Facing an Arginine: Antibody Mutations at the Surface of a Barstar-like Domain

An arginine stands out on one strand of the target, a barstar (barnase inhibitor) domain-containing protein from Hymenobacter. Its long, positively charged side chain lies beneath the heavy chain of an antibody Fv, among tyrosines, isoleucines and a polar loop. Barstar itself is known as the tight-binding intracellular inhibitor of the ribonuclease barnase. The structures here are models, and whether a mutation helps, harms or leaves binding alone is likewise a computed judgement, not a laboratory measurement.

Target sequence: MALDVYWKNYQTASKLGSIEIDTPLENLLYDFGQQVGFPVDPYGSTRLYPTQWERLIVMADSSGFPTQQLRHIQAAIPADQPQGILILEGD

Starting design, heavy and light chains: VH: EVQLQESGPSLVKPSQTLSLTCSVTGDSITRDYWSWIRKFPGNKLEYMGYIGYDGGTGYHPSLKSRISITRDTSKNQHYLQLSSVTTEDTATYYCANLYLGYWGEGTLVTVSA VL: DIVLTQSPATLSVTPGDSVSLSCRASQSVDEFLHWYQQKSHESPRLLIKYATRLHSGIPSRFSGSGSGTDFTLSINSVETEDFGMYFCQQDRVGPYTFGGGTKLEIK

Here is the predicted structure of the unmutated complex.
Amino acid sequence: MALDVYWKNYQTASKLGSIEIDTPLENLLYDFGQQVGFPVDPYGSTRLYPTQWERLIVMADSSGFPTQQLRHIQAAIPADQPQGILILEGD
Amino acid sequence: EVQLQESGPSLVKPSQTLSLTCSVTGDSITRDYWSWIRKFPGNKLEYMGYIGYDGGTGYHPSLKSRISITRDTSKNQHYLQLSSVTTEDTATYYCANLYLGYWGEGTLVTVSA
Amino acid sequence: DIVLTQSPATLSVTPGDSVSLSCRASQSVDEFLHWYQQKSHESPRLLIKYATRLHSGIPSRFSGSGSGTDFTLSINSVETEDFGMYFCQQDRVGPYTFGGGTKLEIK
């Protein structure tokens, strides 16, 4: 089971990466949803701003969740394209 | 549940500006991209443009000189303006969130002298 | 602009038949190809996103396959409510484009 992360704006779309869905990720996303004020369902669809992804990384780091894949996904955001969103699609 | 509803005049004269409103309930328009799409007679669909969560816009190149998409976040509405219309602009106009798959009911706009 | 070519233009079938609808892109759109259904006097309804993902609330008789340039929407055992227009749509590269549609009609 994977949570796929896409980048989208009007000019392009790309796949940034994927994260294995396991209990640690479910717990992280539940806690994150409480912080940002909307549920983040690892088995559904969620939209996040780049700044919210940064907040997720900070939360993961402070809670001991491995951040390697989260940071890899952040680094894959196209640097030369303005304004887009991350789209999280779960299976 | 997100709902979208188009409103505006159904008849517009050539050379005038077509103006439509999309009213959104169930989500804030500041959290996503919101699009306008039109369907011509003969079932051809054309993506017209969008307004994004930050107010940024993008337009189909063939329409760029005539189209404007704006918003009023306090009313949770976004707007389409298409200037200098001709009979070729007769279509059913939809507002939509393509990512979530929500579309308005559509409104037929006829351009006729 | 990326052109999406749908075939056939019309499919006439009996309820219970299984069918496949084709969408071909003029250049690769990777997995960024989505399928919509539109019945008469209704708004488009999202069926499949990202080529293969069944949208929430869509019956499991619908499925999508393909990547790159060749895509297929399959309906296993067509039901009477399935008749209508089917469109593919790409959002890999702007301007976003739709296919010309396939009409699914009762034989």

Residues are numbered sequentially along each chain, not by an antibody numbering scheme. The arginine is target Arg47, and in the starting model heavy-chain Asp27 and Asp32 both form salt bridges with it. Heavy-chain Tyr33, Tyr47, Tyr50, Tyr53 and Tyr99 cover the neighbouring surface, which includes target Tyr10, Tyr49, Ile85 and Ile87. The light chain takes the other side: Glu31 and Phe32 meet target Tyr6, Lys49 and Arg53 face an acidic edge at Asp4, Glu89 and Asp91, and the third CDR loop runs along target Lys8 to Ala13. The starting design is the first incumbent, and each design below changes the incumbent of its moment.

1. Design 1 carries the light-chain mutation R92K, in CDR-L3. The modelled interface holds level, and the incumbent stays. Arg92 bonds to target Ala13 backbone to backbone, and its side chain also hydrogen-bonds to the Ala13 backbone. Lys92 keeps both interactions. The likely reason for the even result is that lysine is also long, positively charged and able to hydrogen-bond.

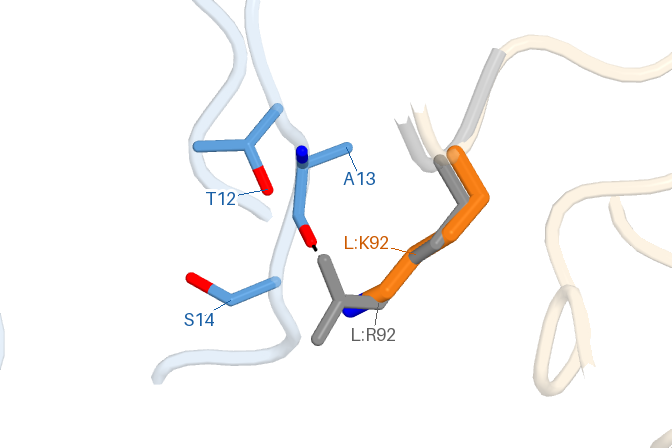
Close-up of light-chain R92K near target Thr12, Ala13 and Ser14, with the old side chain in gray, the new one in orange and the target's residues in blue. The close-ups each come from a single predicted structure, whose polar contacts are dashed; a bond that most other predictions lack is treated as absent in the text.

2. Design 2 carries the heavy-chain mutation Y53E, in CDR-H2. The modelled interface neither improves nor deteriorates, so the incumbent is kept. Tyr53 lies against target Tyr49 and Ile85 and hydrogen-bonds through its side chain to the backbone of Gly84. Glu53 retains only the contact with Tyr49, while the backbone of heavy-chain Arg31 gains a hydrogen bond to target Arg47. That new bond may offset part of the loss, though the contacts do not settle the matter.

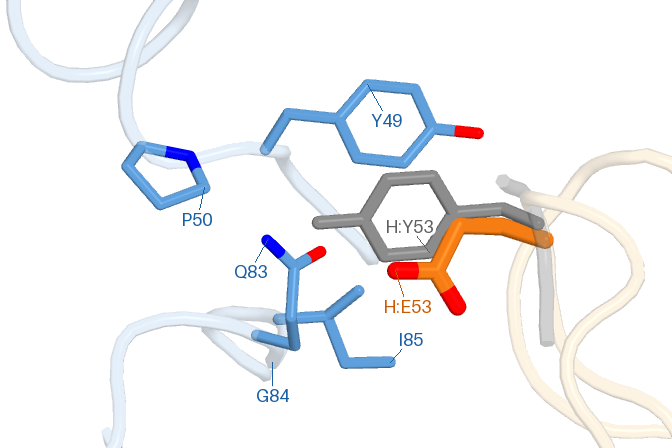
Close-up of heavy-chain Y53E near target Tyr49, Pro50, Gln83, Gly84 and Ile85.

3. Design 3 carries the light-chain mutation F32D, in CDR-L1. The modelled interface deteriorates severely, and the mutation is dropped. Phe32 rests on target Tyr6, Ala13 and Ser14, a patch where its aromatic ring is well covered. The model cannot place Asp32 there with any confidence. A small, charged side chain probably cannot replace the ring's nonpolar contact.

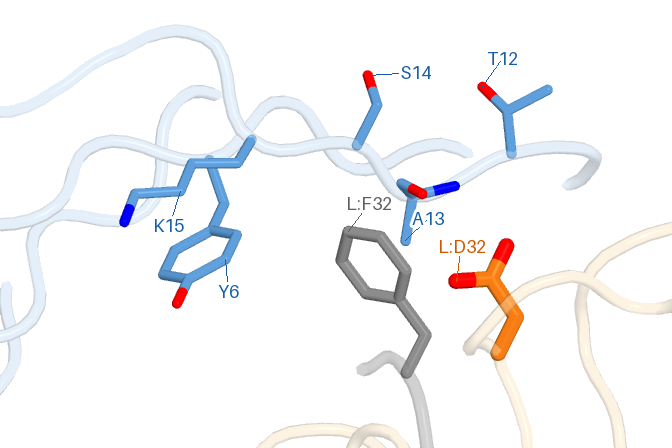
Close-up of light-chain F32D near target Tyr6, Thr12, Ala13, Ser14 and Lys15.

4. Design 4 carries the light-chain mutation R92H, at the CDR-L3 position already tried as lysine. This time the modelled interface deteriorates, and the incumbent stays. His92 shows the same hydrogen bonds to target Ala13 as Arg92, so the contacts at this position do not explain the drop. Nearby, light-chain Tyr96 loses its packing against target Lys8. Histidine is shorter than arginine or lysine and less reliably charged, which may matter here.

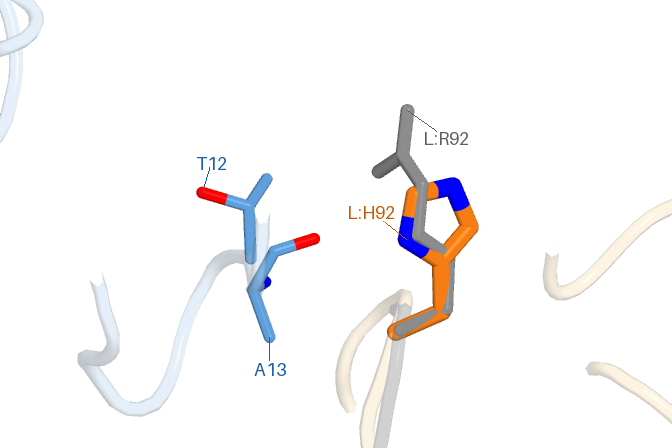
Close-up of light-chain R92H near target Thr12 and Ala13.

5. Design 5 carries the light-chain mutation Y96F, at the far end of CDR-L3. The modelled interface is essentially unchanged, and the incumbent remains in place. Tyr96 packs against target Lys8 and Tyr10, and its side chain hydrogen-bonds to the backbone of Asn9. Phe96 keeps Tyr10 but gives up the other two interactions, while heavy-chain Tyr33 moves into contact with Tyr10. The aromatic contact with Tyr10 seems to be the part worth keeping, with the hydroxyl group dispensable.

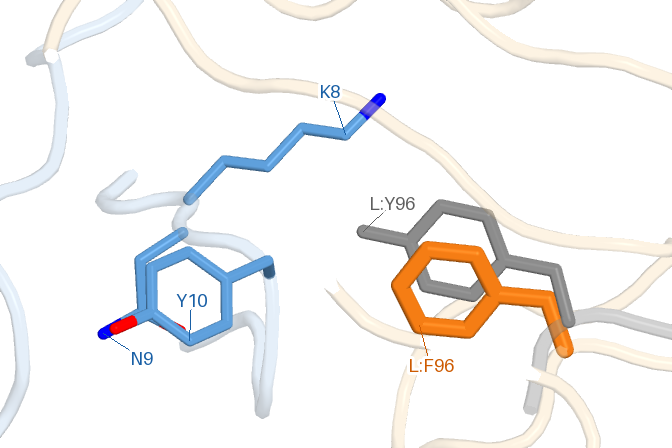
Close-up of light-chain Y96F near target Lys8, Asn9 and Tyr10.

6. Design 6 carries the light-chain mutation R53Y, in CDR-L2. The modelled interface deteriorates, and the incumbent is retained. Arg53 forms salt bridges with target Asp4 and Asp91, lies against Glu89 and hydrogen-bonds through its side chain to the backbone of Gly90. Tyr53 keeps only a hydrogen bond to Asp4. Heavy-chain Tyr33 and Tyr53 gain contacts with Asn9 and Gly84, but these do not make up the difference. The acidic edge probably favors a positive charge that tyrosine lacks.

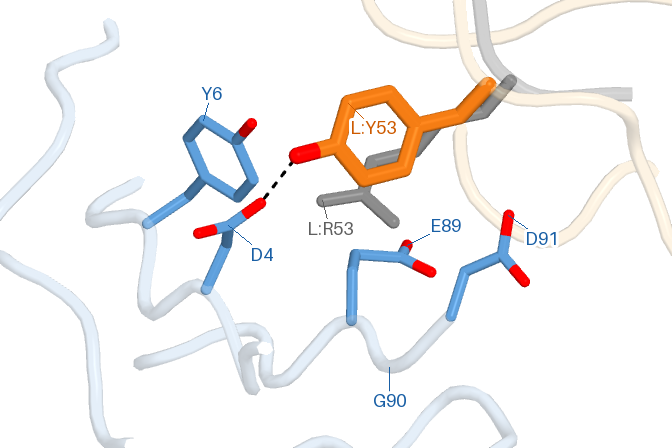
Close-up of light-chain R53Y near target Asp4, Tyr6, Glu89, Gly90 and Asp91.

7. Design 7 carries the heavy-chain mutation T30D, in CDR-H1. The modelled interface comes out even with the incumbent, which stays. Residue 30 reaches the target through its own backbone, in a hydrogen bond to Tyr49, and that bond is present with either side chain. Heavy-chain Tyr33 also picks up a contact with target Tyr10. Since the side chain itself makes no listed contact, a neutral result is unsurprising.

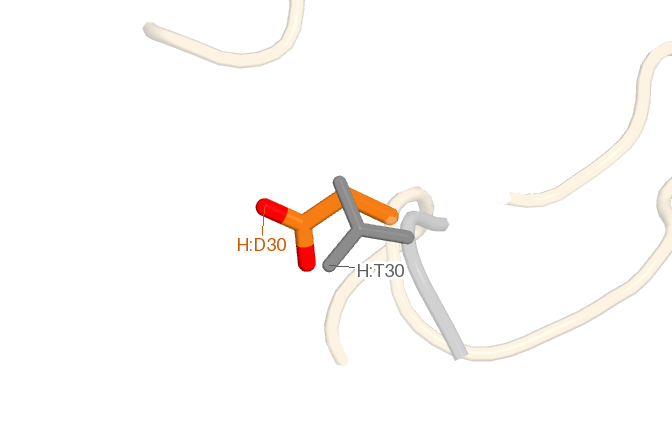
Close-up of heavy-chain T30D, where no target residue is close enough to be drawn.

8. Design 8 carries the light-chain mutation D91E, in CDR-L3. The modelled interface is again on a par with the incumbent, and the mutation is not carried forward. Asp91 packs against target Lys8 and forms a salt bridge with it, and Glu91 does the same. Around it, light-chain Tyr96 loses its contacts with Lys8 and the Asn9 backbone, while heavy-chain Tyr33 gains one with Tyr10. Either acid can supply the negative charge that suits this lysine.

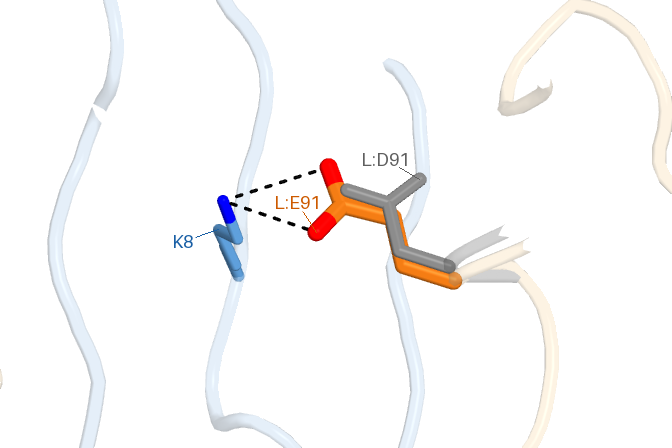
Close-up of light-chain D91E near target Lys8.

9. Design 9 carries the heavy-chain mutation Y53R, returning to the CDR-H2 position tried as glutamate. The modelled interface improves, and this design becomes the new incumbent. Arg53 preserves the interactions of Tyr53: packing on target Tyr49 and Ile85, and a side-chain hydrogen bond to the Gly84 backbone. The changes lie elsewhere. Heavy-chain Tyr33 and Tyr99 now touch Tyr10, and light-chain Phe32 touches Lys8, while Tyr33 leaves Ile85, Tyr99 leaves Arg47 and heavy-chain Arg31 leaves Phe38. The contacts do not show clearly why arginine is preferred.

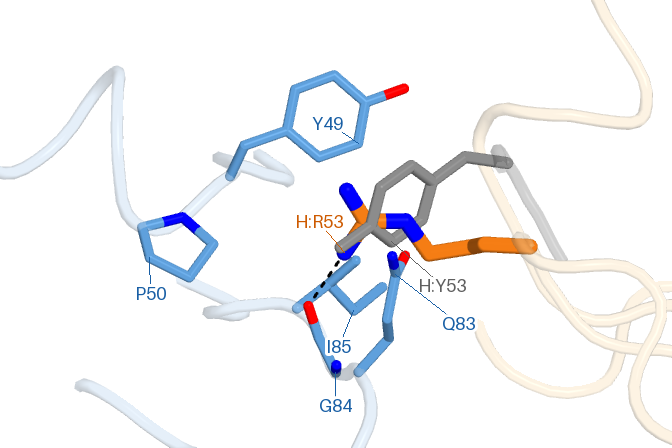
Close-up of heavy-chain Y53R near target Tyr49, Pro50, Gln83, Gly84 and Ile85.

10. Design 10 carries the light-chain mutation E31D, in CDR-L1. The modelled interface deteriorates, and the incumbent stays. Glu31 both hydrogen-bonds to target Tyr6 and packs against it, whereas Asp31 scarcely reaches that residue. Heavy-chain Tyr99 also loses its contact with Tyr10. The charge is the same, so the shorter side chain is the probable cause.

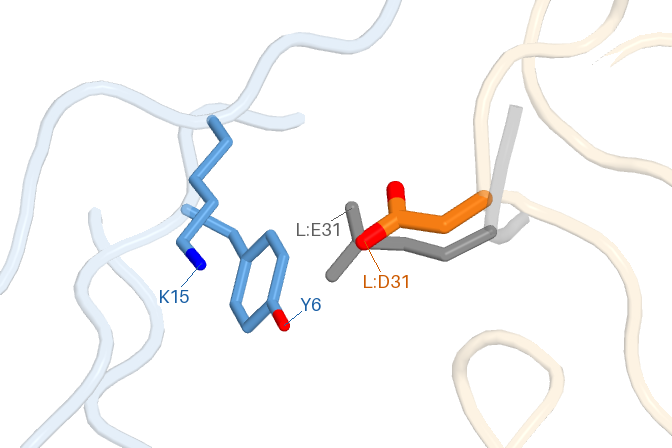
Close-up of light-chain E31D near target Tyr6 and Lys15.

11. Design 11 carries the heavy-chain mutation Y99F, in CDR-H3. The modelled interface improves, and the mutation is carried forward in a new incumbent. In the previous incumbent, Tyr99 packs among target Lys8, Tyr10, Ile85 and Ile87 and hydrogen-bonds through its side chain to the Tyr10 backbone. Phe99 gives up that bond and the Ile87 contact but gains Asn9. Heavy-chain Asp32 and Tyr33 also settle onto Ile85, and Tyr33 onto Gln83, while Leu100 loses Arg47. A plausible reading is that a less polar ring is easier to bury here.

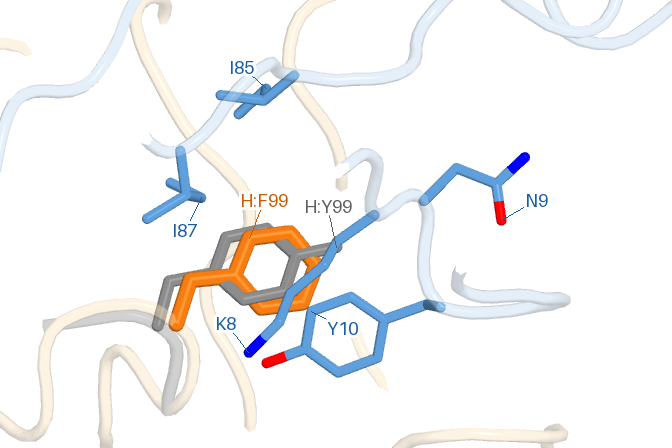
Close-up of heavy-chain Y99F near target Lys8, Asn9, Tyr10, Ile85 and Ile87.

12. Design 12 carries the heavy-chain mutation L100F, next along CDR-H3. The modelled interface improves once more, and this design takes over as the incumbent. Leu100 only grazes target Arg47 and Ile87. Phe100 packs firmly against both, and against Ser45 and Thr46 on the same strand as Arg47. The larger aromatic side chain probably fills space that leucine leaves open.

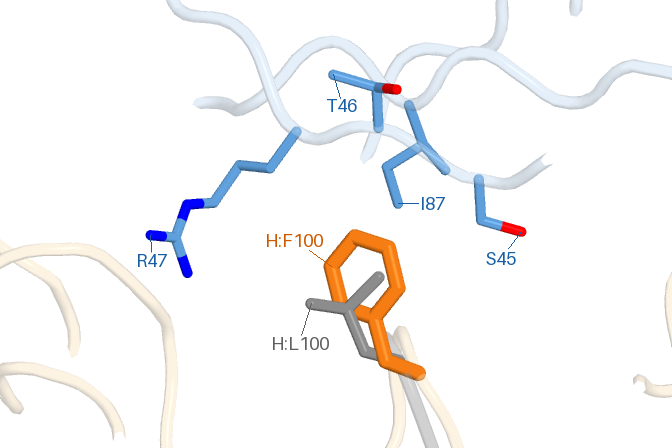
Close-up of heavy-chain L100F near target Ser45, Thr46, Arg47 and Ile87.

13. Design 13 carries the heavy-chain mutation D32G, in CDR-H1. The modelled interface deteriorates, and the incumbent is kept. Asp32 forms a salt bridge with target Arg47 and packs against Arg47 and Ile85. Gly32 has no side chain to do either, and offers only a backbone hydrogen bond to Tyr49. Heavy-chain Arg31, Tyr33 and Arg53 each lose an interaction as well. Losing the negative charge opposite Arg47 is the likeliest single reason.

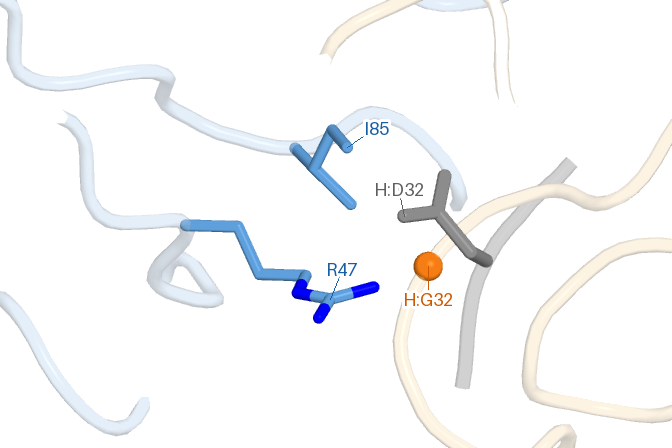
Close-up of heavy-chain D32G near target Arg47 and Ile85.

14. Design 14 carries the heavy-chain mutation F99I, at the CDR-H3 position that changed from tyrosine to phenylalanine. The modelled interface shows no real change, and the incumbent stays. Phe99 touches target Lys8, Asn9, Tyr10, Ile85 and Ile87; Ile99 holds on to Tyr10 and Ile87 alone. Heavy-chain Ser35 and Tyr47 also lose their contacts with Tyr10. With so much contact gone, a drop might be expected, and the contacts do not explain its absence. Isoleucine is, however, nonpolar like phenylalanine.

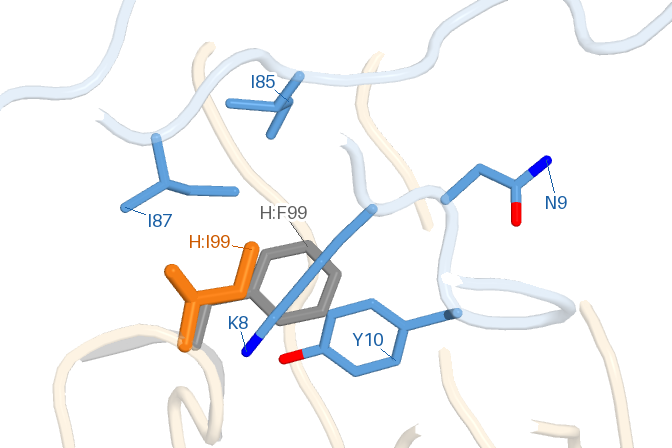
Close-up of heavy-chain F99I near target Lys8, Asn9, Tyr10, Ile85 and Ile87.

15. Design 15 carries the light-chain mutation V93K, in CDR-L3. The modelled interface is equivalent to the incumbent's, and the incumbent stands. Val93 sits at the margin, just brushing target Gln11, and Lys93 does no more. A side chain with so little contact probably has little influence, whether nonpolar or charged.

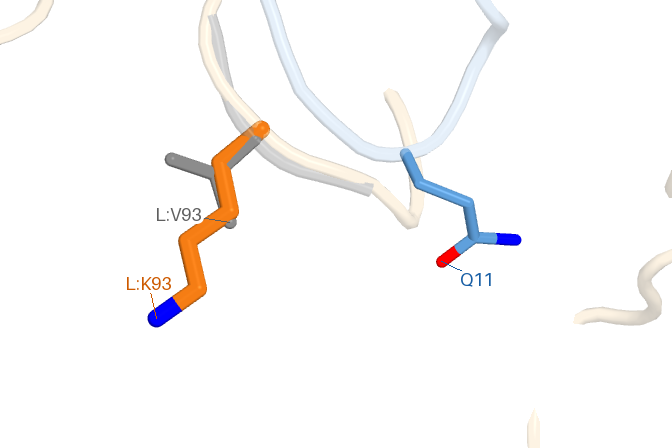
Close-up of light-chain V93K near target Gln11.

The best design overall is therefore the one reached with L100F, which combines heavy-chain Y53R, Y99F and L100F. Its modelled interface is far better than that of the starting design.

Final design, heavy and light chains: VH: EVQLQESGPSLVKPSQTLSLTCSVTGDSITRDYWSWIRKFPGNKLEYMGYIGRDGGTGYHPSLKSRISITRDTSKNQHYLQLSSVTTEDTATYYCANLFFGYWGEGTLVTVSA VL: DIVLTQSPATLSVTPGDSVSLSCRASQSVDEFLHWYQQKSHESPRLLIKYATRLHSGIPSRFSGSGSGTDFTLSINSVETEDFGMYFCQQDRVGPYTFGGGTKLEIK

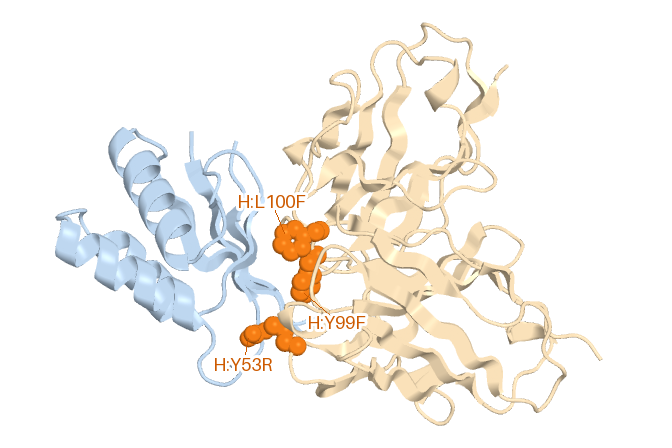
The whole final complex, with the target in pale blue, the binder in pale orange and the side chains that differ from the start as orange spheres.

What this target wants from a binder, as far as the predictions show, is charge at its edges and nonpolar bulk at its centre. Target Arg47 calls for a negative partner: heavy-chain Asp32 is favored over glycine, and Asp27, never varied, forms a salt bridge with the same arginine. Around Tyr10, Ile85 and Ile87, heavy-chain position 99 favors a nonpolar side chain, with phenylalanine ahead of tyrosine and isoleucine level with phenylalanine. At position 100, phenylalanine is favored over leucine. Heavy-chain position 53 favors arginine over tyrosine, with glutamate no better than tyrosine, though the reason remains unclear.

On the light chain, position 32 needs an aromatic ring rather than aspartate against Tyr6 and Ala13. Position 31 favors glutamate, since aspartate is too short to hold Tyr6. Position 53 favors arginine over tyrosine beside the acidic edge, and position 91 accepts either acid opposite Lys8. Position 92 accepts arginine or lysine but not histidine, and position 96 accepts tyrosine or phenylalanine. Heavy-chain position 30 and light-chain position 93 tolerate the changes tried, so they offer little leverage. The predictions advise against placing a charge where Phe32 sits, shortening Glu31, or removing the charges that face Arg47 and the acidic edge.